Client: The target is a bacterial YlxR domain-containing protein: MAQKLHQPIRMCVVCRERFAQVGLLRLQCRNGKLEPYGKEGRSFYMCRSCIEHKKTPGQLSRQCKSGATVELMNRLKEIIVNDG

The starting nanobody, numbered sequentially along the chain, is: QVQLVESGGGLVQPGGRLRLSCAASGFTSSISMMQWYRQSPGTERELVAAILSSDGLADYGDSVKGRFTISRDNAKTTVYLEMNSLKPEDTATYYCSAFASLRDYWGRGTQVTVSS

Consultant: Every structure and binding outcome here is a prediction, with no measurement behind it.

Client: Could you tell me whether F99L with R103K is likely to hurt the interaction?

Consultant: Yes, it likely hurts badly, and no reliable pose emerges. In CDR3, F99 originally rests against target I51, K77, I80 and V81, while R103 only grazes V81. Losing the ring may underfill that greasy patch, though the two mutations aren't separated.

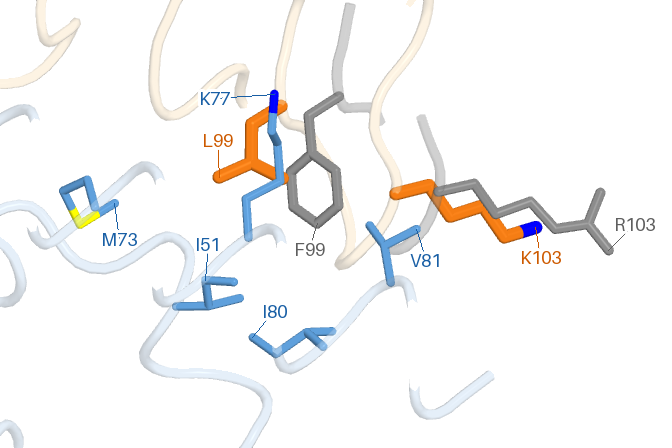
F99L and R103K near target I51, K77, I80 and V81, with old side chains gray, new ones orange and target residues blue. Throughout, dashed lines are the polar contacts of just the one model drawn; a bond that most other predictions lack is treated as absent in the text.

Client: Is it correct that S30T outperforms the running best?

Consultant: Incorrect; predicted binding is on par. Either side chain at this CDR1 position only brushes target E52, so the starting design stays.

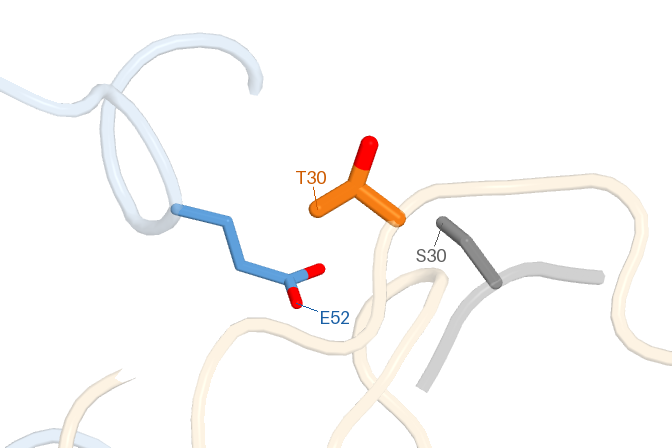
S30T beside target E52.

Client: Briefly: S32L with S97Y, and binding?

Consultant: A large predicted improvement, making this the running best. Position 32 trades contact with target E52 for hydrophobic packing on I51. In CDR3, Y97 packs against and hydrogen-bonds to target K77, where serine made no steady contact, while binder D104 loses its packing and salt bridge with K77. Either mutation, or both, could drive the gain.

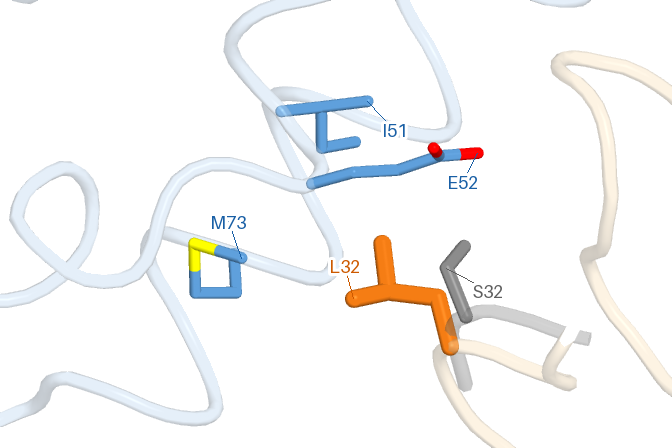
S32L near target I51, E52 and M73.

Client: Is L52D with L57K likely to hurt?

Consultant: Yes, severely: the model finds no dependable pose. In CDR2, L52 covers target V70 and M73, and L57 skims T69 and V70. Charges probably suit this nonpolar surface poorly.

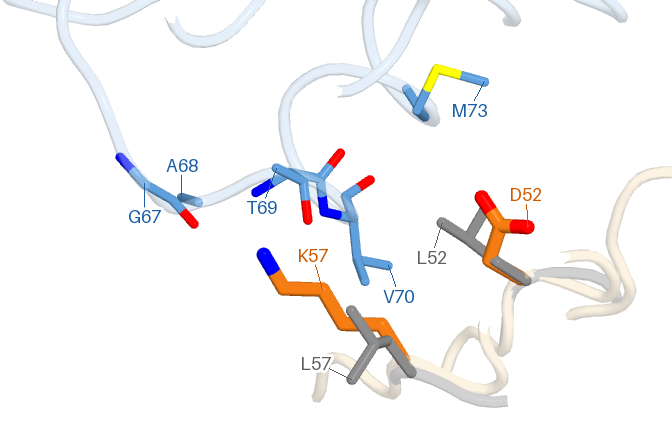
L52D and L57K, overlaid on the earlier pose, near target T69, V70 and M73.

Client: Does L32N with M33Q outperform the running best?

Consultant: No, it is predicted to fall far behind, with no settled pose. L32 sits on target I51, and M33 on M73, N74 and K77. Polar amides plausibly replace that hydrophobic packing badly.

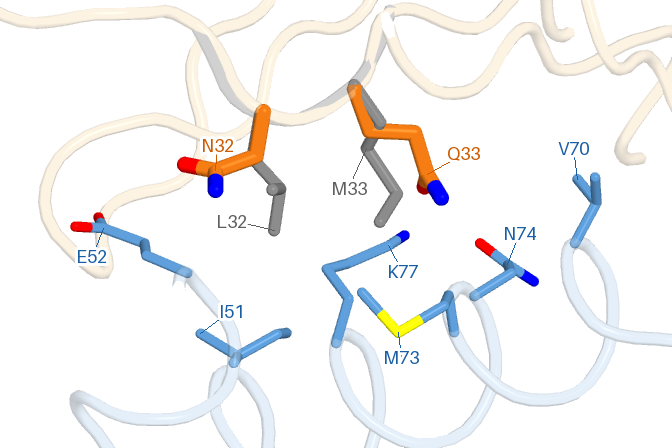
L32N and M33Q, overlaid on the earlier pose, near target I51, M73, N74 and K77.

Client: Briefly: F99Y and binding?

Consultant: Heavily impaired in the prediction, with no trustworthy pose. F99 nestles against target I51, K77 and V81. Tyrosine adds only a hydroxyl, suggesting the site lacks room or a partner for it.

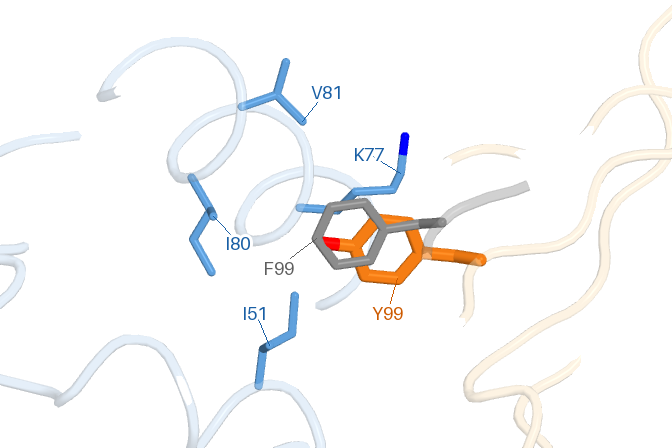
F99Y among target I51, K77, I80 and V81.

Client: Would L32Y with A58G hurt the interaction?

Consultant: Yes, likely a great deal; the pose becomes uncertain. Tyrosine may be too bulky where L32 meets target I51. A58 hardly reaches target V70, but glycine could loosen CDR2.

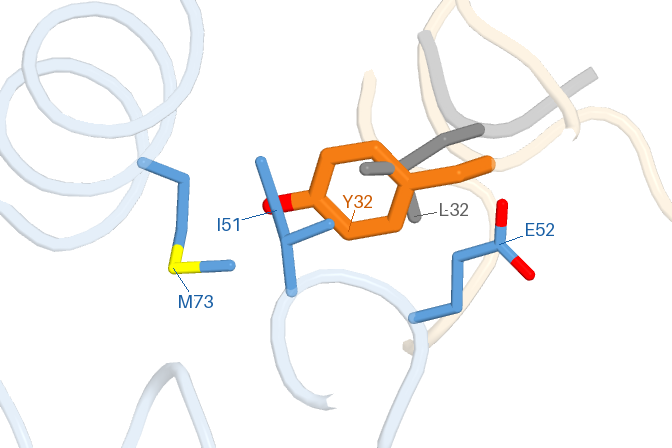
L32Y near target I51, E52 and M73.

Client: Is it correct that L57G with Y97S beats the running best?

Consultant: Incorrect; it is predicted to do far worse, without a convincing pose. Serine gives up Y97's packing and hydrogen bond with target K77, while glycine removes L57's light touch on T69 and V70. I suspect position 97 matters more.

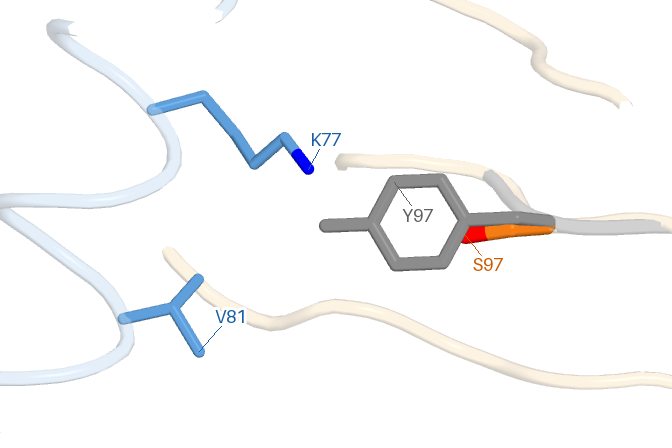
Y97S, overlaid on the earlier pose, near target K77 and V81.

Client: Briefly: A50L and binding?

Consultant: Sharply impaired, the model says, with no reliable pose. A50 in CDR2 just reaches target V70, and there may be no space for a larger side chain.

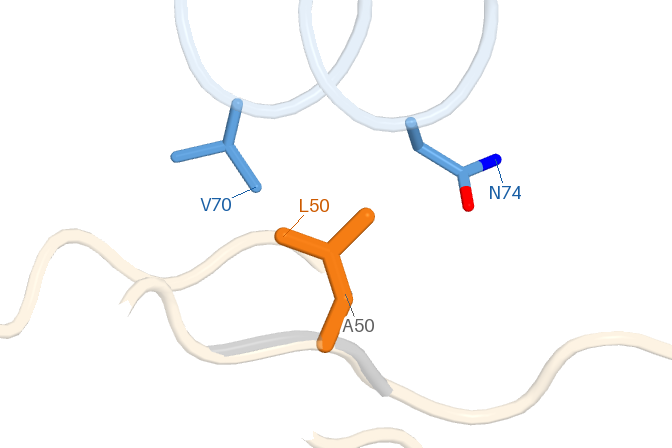
A50L, overlaid on the earlier pose, near target V70 and N74.

Client: Is D104S likely to hurt?

Consultant: No, it should help, and it becomes the running best. In CDR3, D104 presses on target V81, whereas serine only brushes it. Binder Y97 loses its hydrogen bond to target K77, and binder L102 its contact with R48, so contacts alone don't explain the gain. Removing a charge beside nonpolar V81 might.

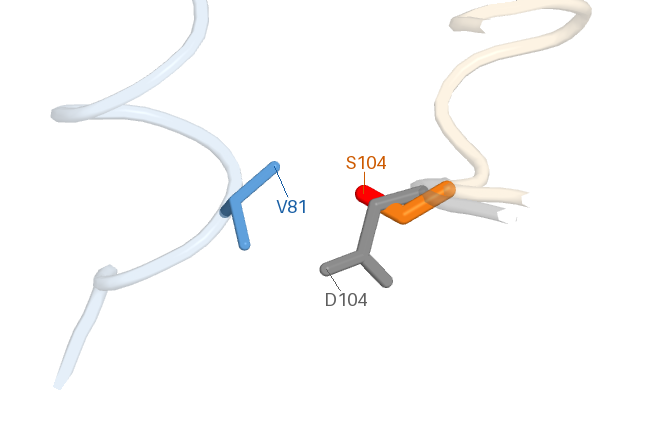
D104S beside target V81.

Client: Does L32S with M33Y outperform the running best?

Consultant: No, predicted binding is far poorer, and no firm pose appears. L32 now lies on target I51 and M73, and M33 on M73, N74 and K77. Serine may leave a gap, and a rigid ring may fit worse than flexible methionine.

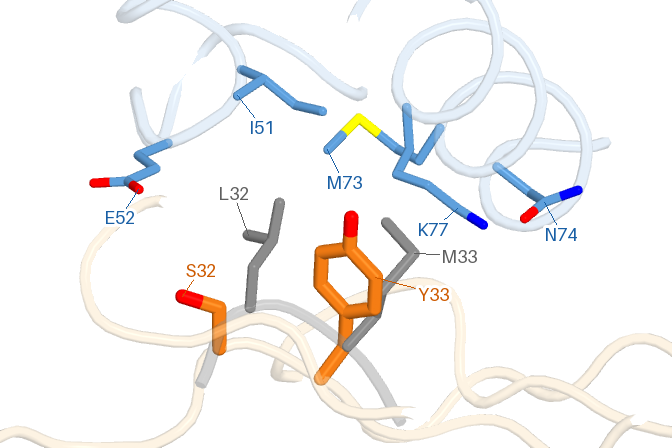
L32S and M33Y, overlaid on the earlier pose, near target I51, M73, N74 and K77.

Client: Briefly: D59N with A100L, and binding?

Consultant: Predicted to impair it. In CDR2, N59 keeps the packing on target V70 and removes a like charge near E71. L100, like alanine, scarcely meets target E52, and binder L102 gains R48 and I80. These contacts don't account for the decline.

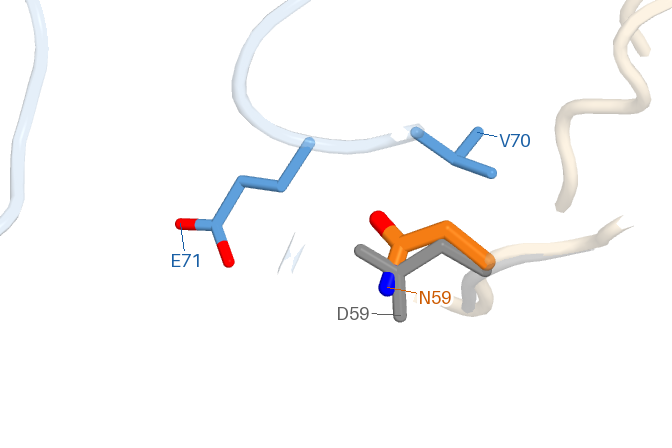
D59N beside target V70 and E71.

Client: Could you tell me whether L52I is likely to hurt?

Consultant: Yes, it likely hurts a lot. Isoleucine keeps target V70 and M73 and adds P57. Elsewhere, binder L32 gains E52 and L102 gains I51, but M33 loses K77 and F99 loses I51. Branching near the backbone may shift the binder and disturb its central packing.

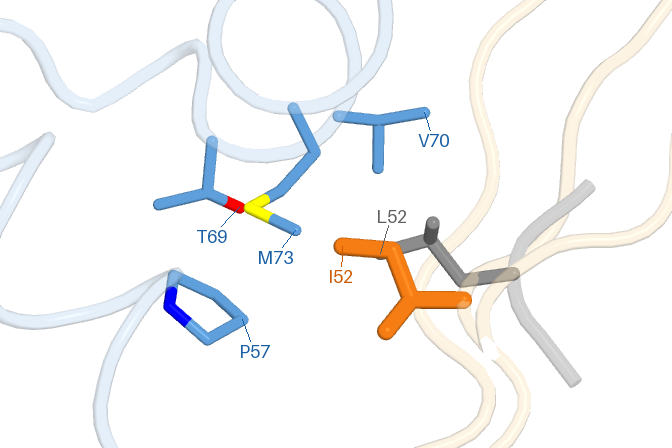
L52I near target P57, V70 and M73.

Client: Is it correct that Y97L outperforms the running best?

Consultant: Incorrect; it is predicted to underperform. Tyrosine packs on target K77, which leucine hardly reaches. Binder L32 and L102 pick up E52 and I51 respectively, but that apparently doesn't replace a ring against the lysine's long chain.

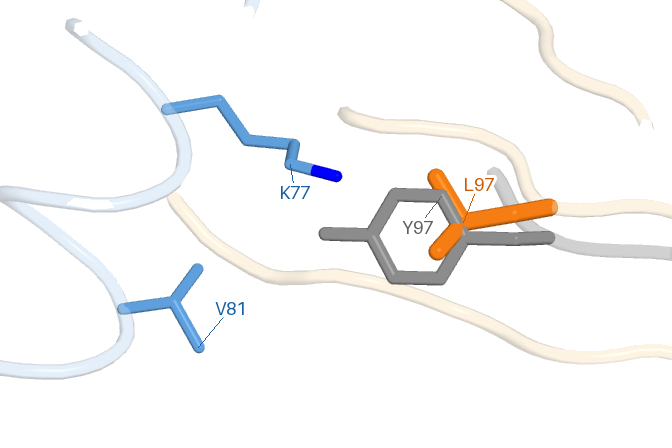
Y97L near target K77 and V81.

Client: Briefly: L57W with S101E, and binding?

Consultant: A large predicted loss. W57 packs on target T69, which leucine only skimmed. However, S101's backbone hydrogen bond to target E52 disappears, as does binder Q35's bond to K77. Glutamate may repel E52, or tryptophan may displace the binder.

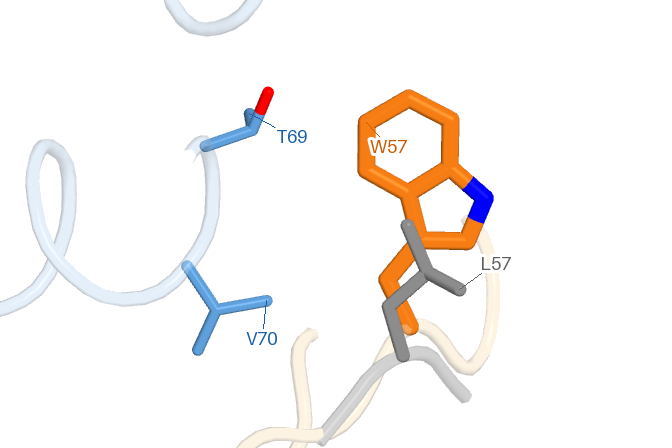
L57W beside target T69 and V70.

Client: Is L52V with F99E likely to hurt?

Consultant: Yes, greatly, and the predicted pose is unreliable. Valine shortens the side chain covering target V70 and M73, while glutamate replaces the ring against I51, K77 and V81. Both probably sacrifice hydrophobic packing, even with a lysine nearby to pair with.

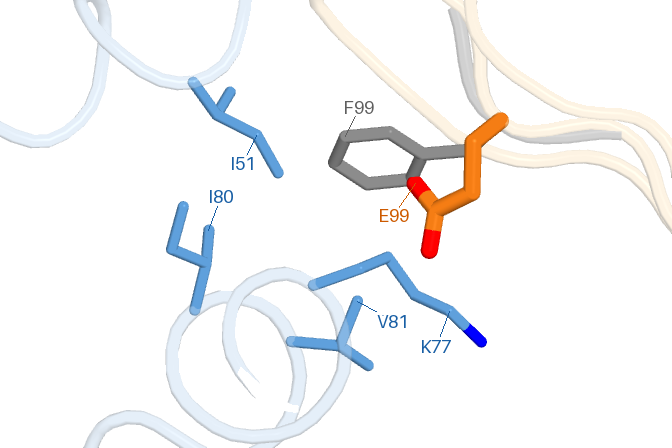
F99E, overlaid on the earlier pose, among target I51, K77, I80 and V81.

Client: Does L57N with S101G outperform the running best?

Consultant: No, predicted performance is about level, so neither mutation is kept. N57 still grazes target V70, and G101 loses the backbone hydrogen bond to E52. Neither L57 nor that bond seems essential.

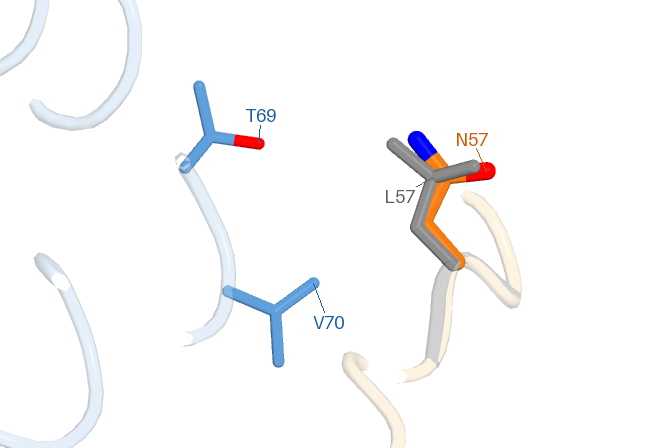
L57N near target T69 and V70.

Client: Briefly: S104L and binding?

Consultant: Strongly impaired, by the prediction. Serine brushes target V81, and leucine brushes V81 and K77. Binder F99 gains I80 and L102 gains I51 and I80, but M33 loses M73, Y97 loses K77 and F99 loses I51. The extra bulk seems to unseat the core contacts.

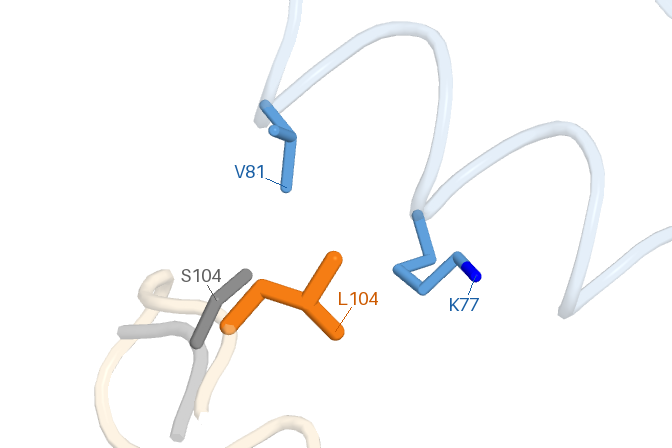
S104L near target K77 and V81.

Client: Which design is best overall?

Consultant: The one carrying S32L, S97Y and D104S, predicted to bind far better than the start, with a confidently modelled interface: QVQLVESGGGLVQPGGRLRLSCAASGFTSSILMMQWYRQSPGTERELVAAILSSDGLADYGDSVKGRFTISRDNAKTTVYLEMNSLKPEDTATYYCYAFASLRSYWGRGTQVTVSS

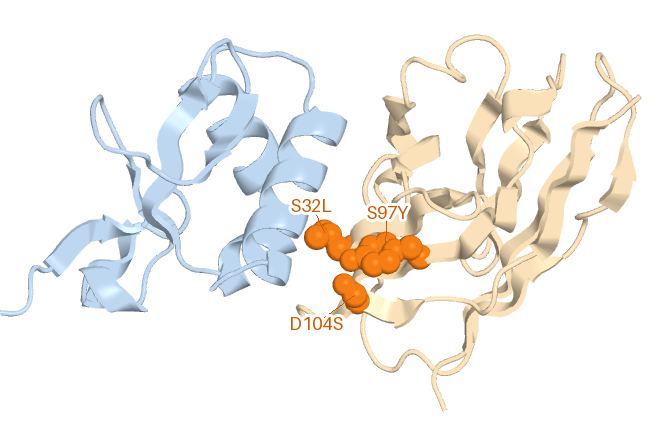
The whole final complex, with the target pale blue, the binder pale orange and side chains that differ from the start as orange spheres.

Client: What does this target want from a binder?

Consultant: The predictions favor closely fitted hydrophobic side chains on its helical face. Binder L32 covers target I51 and M73, M33 spans M73, N74 and K77, L52 covers V70 and M73, and F99 meets I51, K77 and V81. Shape matters, since even L52I and F99Y fare much worse. The evidence for L32 and M33 comes only from paired mutations.

Target K77 is a hub, with binder Y97's ring packed against it and hydrogen bonds from Q35 and framework Y37, two positions never varied. Small residues are favored at binder positions 50 and 104, preferably uncharged at 104, while 30, 57 and 101 tolerate some modest changes.

The predictions argue against polar or charged groups in the hydrophobic core, bulk at 50 or 104, and new peripheral contacts that come at the expense of central packing.